Antibody variants against a DUF4854 domain-containing protein

The target is a DUF4854 domain-containing protein from Lachnospiraceae.

Target sequence: MEDFVNSDIMQQQLETQLASLEGSGIALNLTAEDNKLIYNFTIEDADLSAALAADPSTLESSLQSQASTFESVASSLKAAVEVENPVVVVRYLDNTGAEIVAQEFAG

Starting Fv, with heavy (HC) and light (LC) chains each numbered sequentially: VH: QVQLVQSGSELKKPGASVKVSCKASGYTFTDYDMHWVRQAPGQGLEWMGWIDTDTGEPTYADDFKGRFVFSLDTSVSTAYLQISSLKAEDTAVYYCARESKNKNSLDYWGQGTLVTVSS VL: DIVMTQSPLSLPVTPGEPASISCKSSQSHFAGIADLALLAWYLQKPGQSPQLLIYWGFQRYSGVPDRFSGSGSGTDFTLKISRVEAEDVGVYYCKQKGKLWAFGQGTKLEIK

The two are predicted to dock like this:
Amino acid sequence: MEDFVNSDIMQQQLETQLASLEGSGIALNLTAEDNKLIYNFTIEDADLSAALAADPSTLESSLQSQASTFESVASSLKAAVEVENPVVVVRYLDNTGAEIVAQEFAG
Amino acid sequence: QVQLVQSGSELKKPGASVKVSCKASGYTFTDYDMHWVRQAPGQGLEWMGWIDTDTGEPTYADDFKGRFVFSLDTSVSTAYLQISSLKAEDTAVYYCARESKNKNSLDYWGQGTLVTVSS
Amino acid sequence: DIVMTQSPLSLPVTPGEPASISCKSSQSHFAGIADLALLAWYLQKPGQSPQLLIYWGFQRYSGVPDRFSGSGSGTDFTLKISRVEAEDVGVYYCKQKGKLWAFGQGTKLEIK
């Protein structure tokens, strides 16, 4: 998984995704762990972080609205990596790096 | 107490120019960008653009590139909207509004300036 | 260019009844929460300047009654008033922050 995250193709997609988020106050960092490709979204504003942490249902709804996107990524991983049962994990972190919500998506 | 106080109403003829002022008080002027919004009679709100109050760099919506100029005088905490070659269709109320960056919104608005362009 | 589309454009209501206003954005961000966090709602009461009502798509601005609530998913956003009062009359606008900002067309809320 780590080699795939560092591939030229994946880094080019990440660059496009980072450009989409520029100026939004939401940062993105991709990581790999075992069979997981992890999208780490950080909410940079402390007050917005506190508001979203107080009621995580807003982030949960936002994650569900993008389910097909991340399910599609997970489906593509089966052909792109050699690990068994690859999955995508999407995490929302507050401004200190603490997890607010996380959800797993499979192909 | 944050306030945005705009200059008074203007009655102009076609082809003239007008300069609307927006004086800010109660906060550090260069910490918050300033937006301009037009409302023609009986119509909705129309975003005209904004000016970076720290650098003085303006950004205009496409329909407002040309005869509309944003400027600043930071020594008196004032933003300006200048409209040249006035047309009857420029008749509107013009608002200034302050952007709160962490709220991604316009948190304080001026009282509006009516500009009337009539033959 | 971002286009914000509101519905309905006219909303007659009976006092004490709920109201709901929809706003839809023509564009989206890679993280859906960014679309919501960049959204605000404004109220322009008759003869007044617009005032901020909701920011981050869900957070009431200071002094806004708790009968107002905002929500959104993807590019679809909603402002709800649980029980309309006479003071709520006016035109409601959504607006999304972007490289170029865009207002919706407005929804005129009137008492039947």
């Amino acid at each position: 998984m780590e080699d795939f995250v560092n591939s030229d193709i994946m880094q080019q997609q990440l660059e496009t995704q980072l450009a989409s988020l520029e100026g939004s106050g939401i940062a993105l960092n991709l990581t790999a762990e075992d069979n997981k490709l992890i999208y780490n979204f950080t909410i940079e504003d402390a007050d917005l972080s506190a508001a979203l942490a107080a009621d995580p249902s807003t982030l949960e709804s936002s994650l569900q609205s993008q389910a097909s996107t991340f399910e599609s990524v997970a489906s593509s991983l089966k052909a792109a990596v050699e690990v068994e049962n690859p999955v995508v994990v999407v995490r929302y972190l507050d401004n200190t790096g603490a997890e607010i919500v996380a959800q797993e998506f499979a192909g | 107490q944050v306030q945005l106080v705009q200059s008074g109403s203007e009655l102009k003829k076609p082809g003239a120019s007008v300069k609307v002022s927006c004086k800010a008080s109660g906060y550090t002027f260069t910490d918050y960008d300033m937006h301009w919004v037009r409302q023609a009679p009986g119509q909705g709100l129309e975003w005209m653009g904004w000016i970076d109050t720290d650098t003085g760099e303006p950004t205009y919506a496409d329909d407002f590139k040309g005869r509309f100029v944003f400027s600043l005088d930071t020594s008196v905490s004032t933003a300006y909207l200048q409209i040249s070659s006035l047309k009857a269709e420029d008749t509107a109320v013009y608002y200034c509004a302050r952007e709160s960056k962490n709220k991604n919104s316009l948190d304080y608005w001026g009282q509006g300036t009516l500009v009337t362009v009539s033959s | 260019d971002i286009v914000m589309t509101q519905s309905p454009l006219s909303l007659p209501v009976t006092p004490g009844e709920p109201a709901s206003i929809s706003c839809k954005s023509s564009q989206s961000h890679f993280a859906g929460i960014a679309d919501l966090a960049l959204l605000a709602w404004y109220l322009q009461k008759p003869g007044q300047s617009p005032q901020l009502l909701i920011y981050w798509g869900f957070q009431r601005y200071s002094g806004v009654p708790d009968r107002f609530s905002g929500s959104g998913s993807g590019t679809d956003f909603t402002l709800k008033i649980s029980r309309v009062e006479a003071e709520d009359v006016g035109v409601y606008y959504c607006k999304q922050k972007g490289k170029l900002w865009a207002f919706g067309q407005g929804t005129k809320l009137e008492i039947k």

All structures and outcomes here come from computed predictions, not from measurements.

The first variant is LC L38Y, in CDR-L1, where the leucine rests against target S24. Its predicted effect is to weaken binding. The tyrosine adds a hydrogen bond to the S24 backbone, but LC F30 loses its backbone bond to target S20 and LC W56 leaves target A51. The larger ring may displace neighbouring loops. The starting design stays.

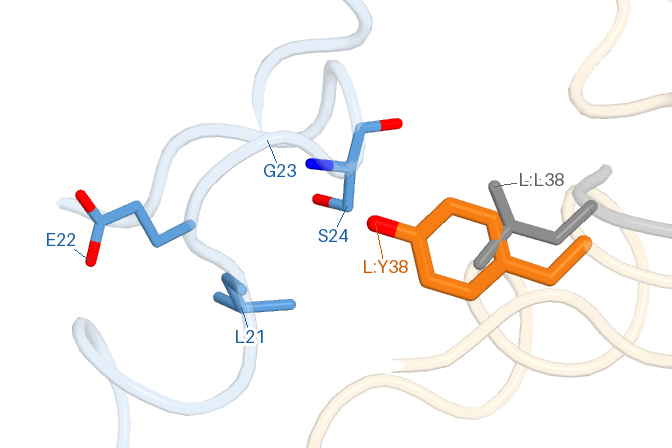
LC L38Y beside target L21, E22, G23 and S24, with the old side chain gray, the new one orange and target residues blue. The close-ups each come from a single predicted structure, whose polar contacts are dashed; the discussion ignores those that don't recur across predictions.

LC H29R replaces a CDR-L1 histidine that grazes target S20 and Q66. The mutation is classed as affinity-enhancing in the prediction. Arginine settles against S20, while LC A34 gains contact with target I26 and LC S73 hydrogen-bonds to target S65. The long, flexible side chain may let the loop seat better. H29R is carried forward.

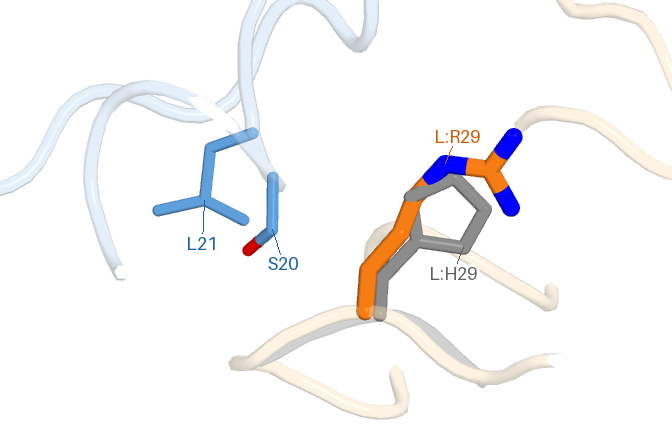
LC H29R with target S20 and L21.

LC F58L changes a CDR-L2 ring lying against target L48, A51, L52 and T58. Carrying it, the binder is expected to attach less firmly than the best design so far. Leucine only skims this helical patch, probably lacking the breadth to cover it. Hydrogen bonds from HC N102 to target D47 and from the LC I33 backbone to target S62 also disappear.

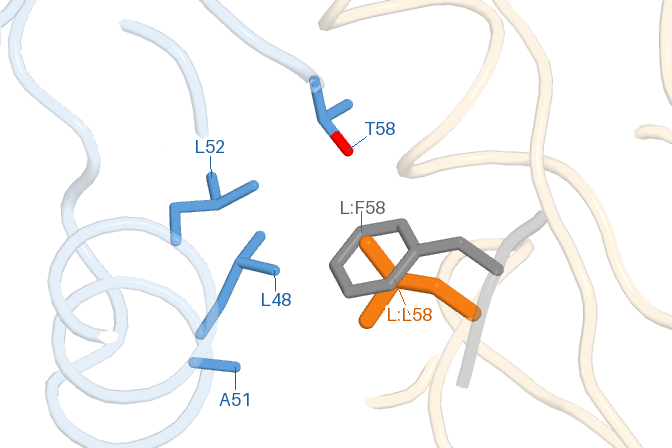
LC F58L with target L48, A51, L52 and T58.

LC G32S adds a side chain to a CDR-L1 glycine whose backbone hydrogen-bonds to target Q66. What this does to modelled binding is strengthen it. Serine keeps that bond and adds others to target S62 and S65, although LC S73 lets go of S65. A small hydroxyl seems to suit this polar helix face. G32S is kept alongside H29R.

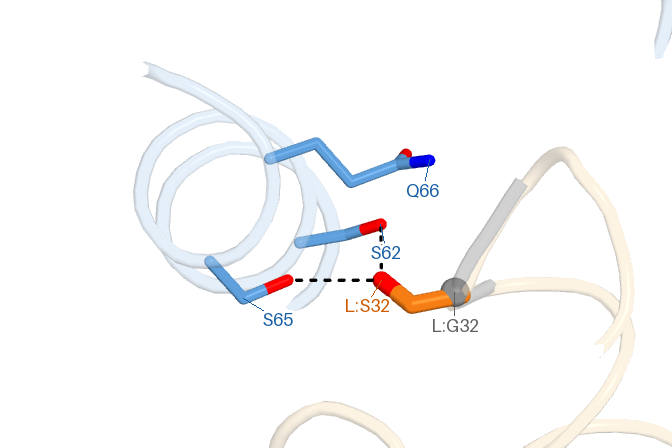
LC G32S with target S62, S65 and Q66.

LC F30L alters a CDR-L1 residue nestled among target Q17, L28, Y39, F41 and F70, with backbone hydrogen bonds to S20 and Q66. The predicted classification is strongly affinity-reducing. Leucine loses L28 and the backbone bonds, suggesting that phenylalanine both fills this aromatic pocket and positions the main chain.

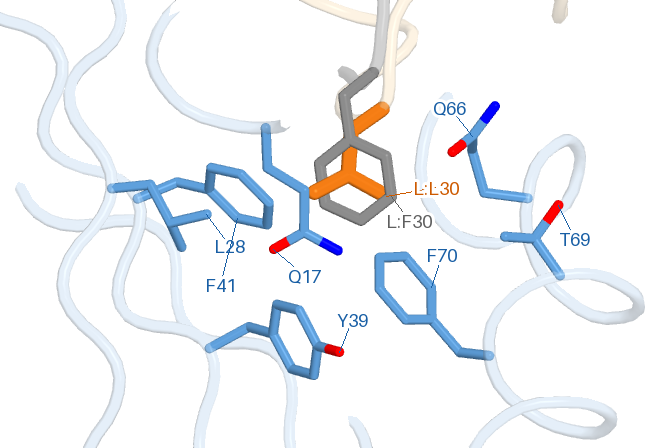
LC F30L among target Q17, L28, Y39, F41 and F70.

LC A34E puts a charge where a CDR-L1 alanine touches target I26. With it, the binder is predicted to hold far less firmly. Glutamate lies against target L21 and S24 instead, while LC R29 and F30 lose interactions with target S20. The spot is probably too tight and nonpolar for a carboxylate.

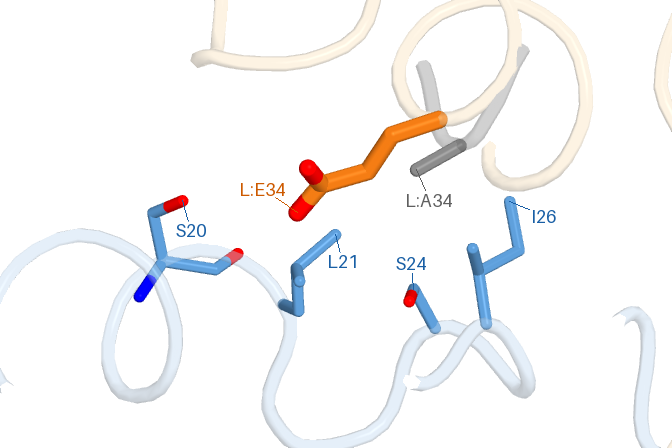
LC A34E with target S20, L21, S24 and I26.

HC N102K + LC A31W changes a CDR-H3 asparagine hydrogen-bonded to target D47 and a CDR-L1 alanine touching target F41. Together they weaken computed binding. Lysine forms a salt bridge with target D45, and tryptophan reaches target Q17, L21, L28, Y39, F41 and F70. However, LC F30 loses L28, Y39 and its bond to target S20. The rings may compete for one pocket, though neither mutation is tested alone.

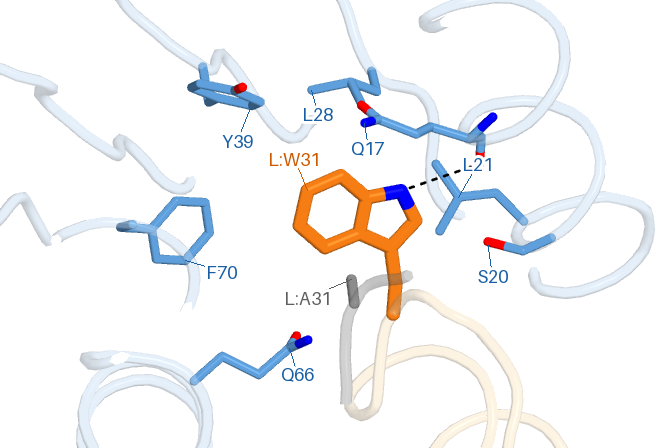
LC A31W among target Q17, L21, L28, Y39 and F70.

LC F58I returns to the ring covering target L48, A51, L52 and T58. The prediction classes this mutant as affinity-reducing. Isoleucine, like leucine, makes only glancing contact, so hydrophobicity alone appears insufficient without the ring's reach and flat face.

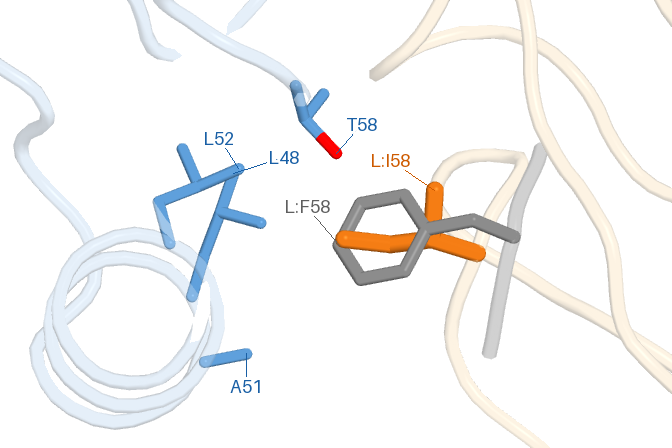
LC F58I with target L48, A51, L52 and T58.

LC L36A shortens a CDR-L1 leucine that just brushes target T58. The resulting binder is expected to attach less firmly. Alanine has no stable target contact, and LC I33 loses target L52. The leucine may matter mainly by supporting the loop.

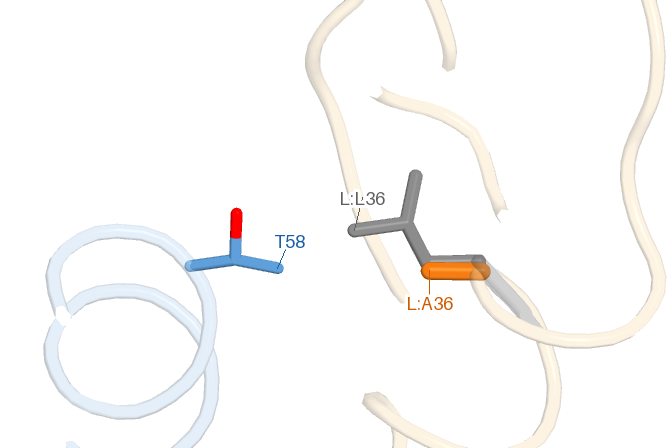
LC L36A near target T58.

HC N102D + LC I33A replaces the asparagine bonded to target D47 and a CDR-L1 isoleucine set against target I26, L52, L59 and Y92, its backbone bonded to S62. The pair's predicted effect is weaker binding. Aspartate sits near the like charges of target D45 and D47, and alanine retains only Y92. Repulsion and lost hydrophobic contact are both plausible causes and cannot be separated here.

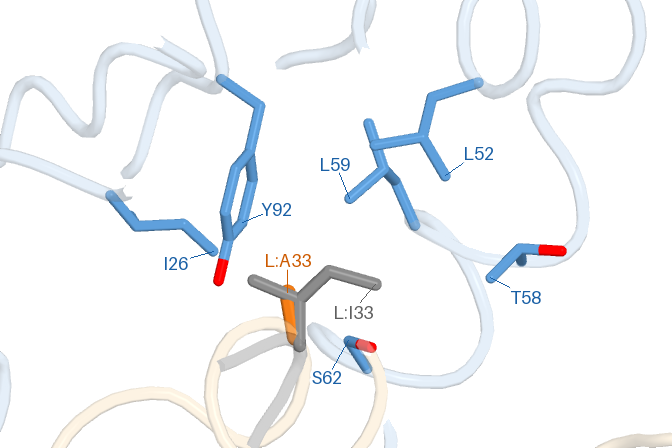
LC I33A with target I26, L52, L59, S62 and Y92.

LC L38N+G98Y changes the leucine against target S24 and a CDR-L3 glycine with no lasting target contact. The computed classification is affinity-enhancing. Asparagine hydrogen-bonds to the S24 backbone, and tyrosine grazes target S20. LC R29 gains contact with S24 and a bond to the S20 backbone, while LC S32 trades its bond to target S62 for simple contact. A better polar fit around S20 and S24 may explain the gain, but neither mutation can take sole credit. Both join the best design so far.

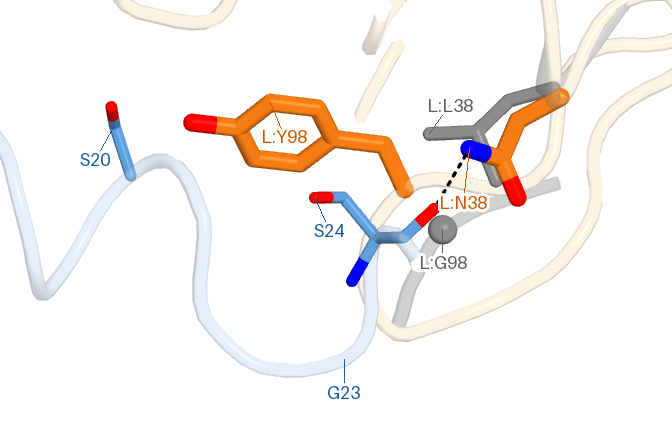
LC L38N+G98Y with target S20, G23 and S24.

LC Y98F removes the hydroxyl from the new tyrosine at the edge of target S20. Carrying it, the binder is predicted to attach about as firmly. Phenylalanine makes no persistent contact, and LC R29 loses its bond to the S20 backbone, so neither that bond nor the hydroxyl seems essential. Tyrosine stays.

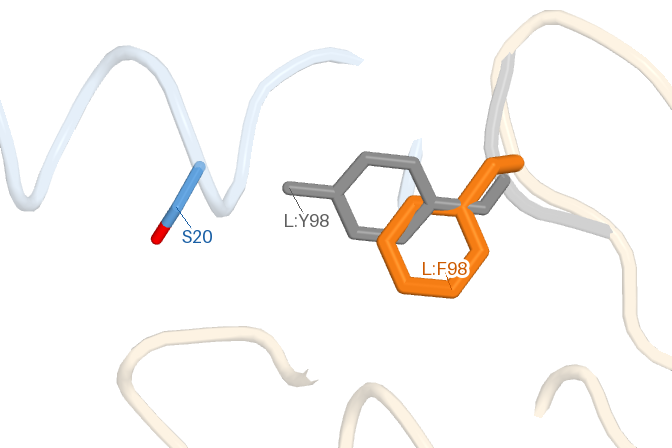
LC Y98F near target S20.

LC L36T puts a small polar residue in place of the leucine that brushes target T58. What it does to predicted binding is weaken it greatly. Threonine has no regular target contact, and LC F30, S32 and I33 lose target L28, S62 and L52, respectively. As with alanine, losses elsewhere suggest that leucine braces CDR-L1.

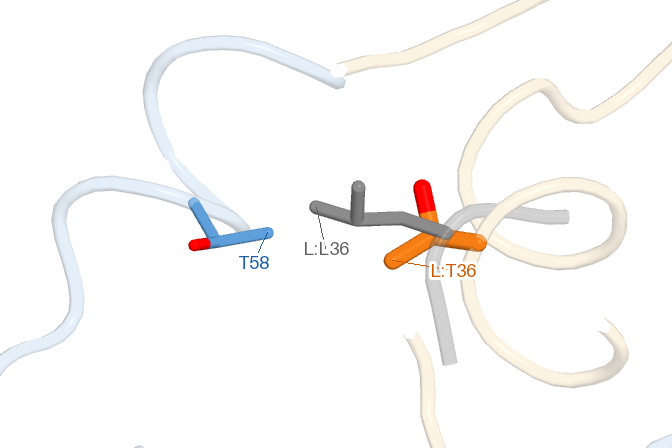
LC L36T near target T58.

LC Q59E adds a charge to a CDR-L2 position in faint contact with target A51. The mutant is classed as roughly affinity-neutral in the model. Glutamate touches A51 just as lightly, consistent with a peripheral site. Glutamine stays.

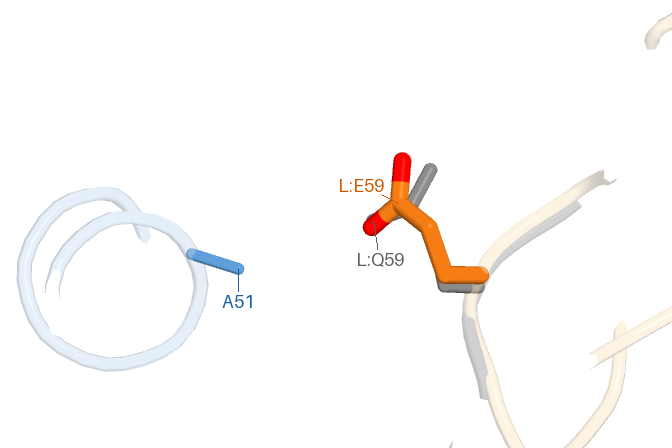
LC Q59E near target A51.

LC S32A+N38L changes the serine that touches target S62 and bonds to S65 and Q66, and reverts the asparagine bonded to target S24. With both, the binder is expected to hold less firmly. Alanine keeps the backbone bond to Q66, but the side-chain bonds to S65 and S24 vanish, and LC R29 loses its S24 contact and its bond to target S20. Lost polar pairing at either site could be responsible.

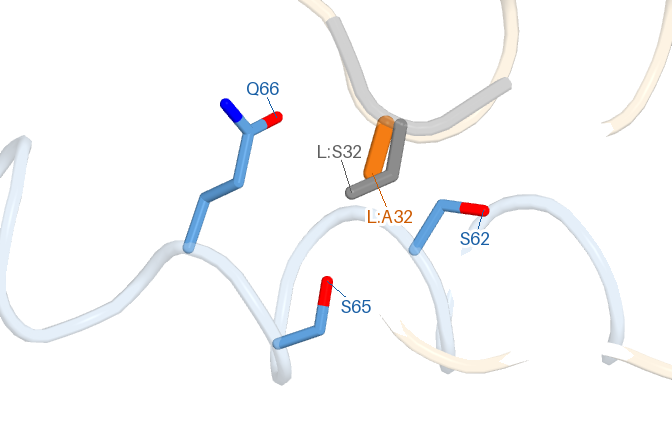
LC S32A with target S62, S65 and Q66.

LC A34E recurs, now alongside LC N38 and Y98, with the alanine still against target I26. Its effect is again to weaken modelled binding greatly. Glutamate hydrogen-bonds to target S20 and touches L21, but LC R29 no longer rests on target S20 and S24. The new bond apparently cannot offset crowding by a large, charged side chain.

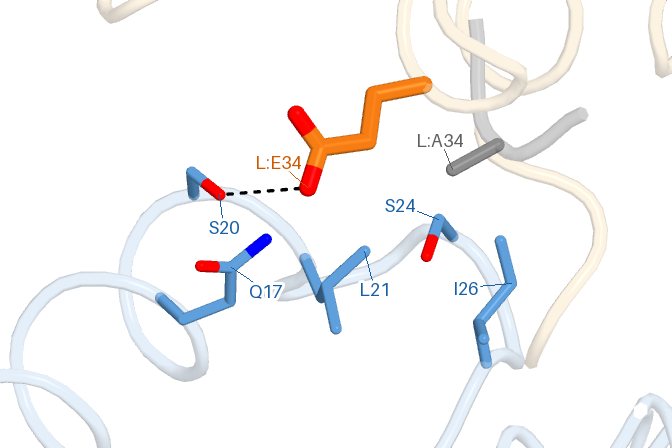
LC A34E with target Q17, S20, L21, S24 and I26.

The best design overall is LC H29R+G32S+L38N+G98Y. It is predicted to bind far better than the start, with a confidently modelled interface.

Final sequence: VH: QVQLVQSGSELKKPGASVKVSCKASGYTFTDYDMHWVRQAPGQGLEWMGWIDTDTGEPTYADDFKGRFVFSLDTSVSTAYLQISSLKAEDTAVYYCARESKNKNSLDYWGQGTLVTVSS VL: DIVMTQSPLSLPVTPGEPASISCKSSQSRFASIADLANLAWYLQKPGQSPQLLIYWGFQRYSGVPDRFSGSGSGTDFTLKISRVEAEDVGVYYCKQKYKLWAFGQGTKLEIK

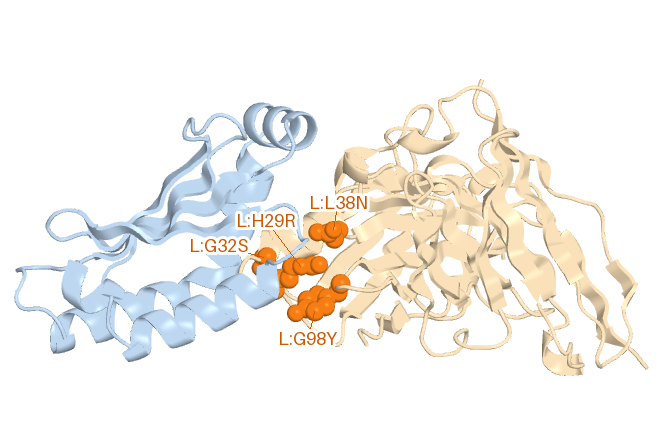
The final complex, with the target pale blue, the binder pale orange and side chains that differ from the start as orange spheres.

Against this target, the predictions favor an interface carried by CDR-L1 and supported by CDR-L2. LC F30 supplies an aromatic ring for the pocket of target L28, Y39, F41 and F70. LC F58 supplies another for target L48, A51 and L52, with LC W56 alongside. LC I33 appears to need hydrophobic bulk, though it is only changed in a pair, and LC L36 is best kept despite its slight direct contact.

Around this core, the predictions favor polar side chains: arginine at LC 29 by target S20, serine at LC 32 by target S62 and S65, and asparagine at LC 38 by target S24, the last gained together with LC Y98. Neutral HC N102 remains the partner for target D47, while LC 59 tolerates glutamate and LC 98 phenylalanine. The changes to avoid are aliphatic replacements for LC F30 or F58, smaller residues at LC 36, tyrosine at LC 38 and glutamate at LC 34. Paired variants also caution against bulk at LC 31 and a negative charge facing target D45 and D47.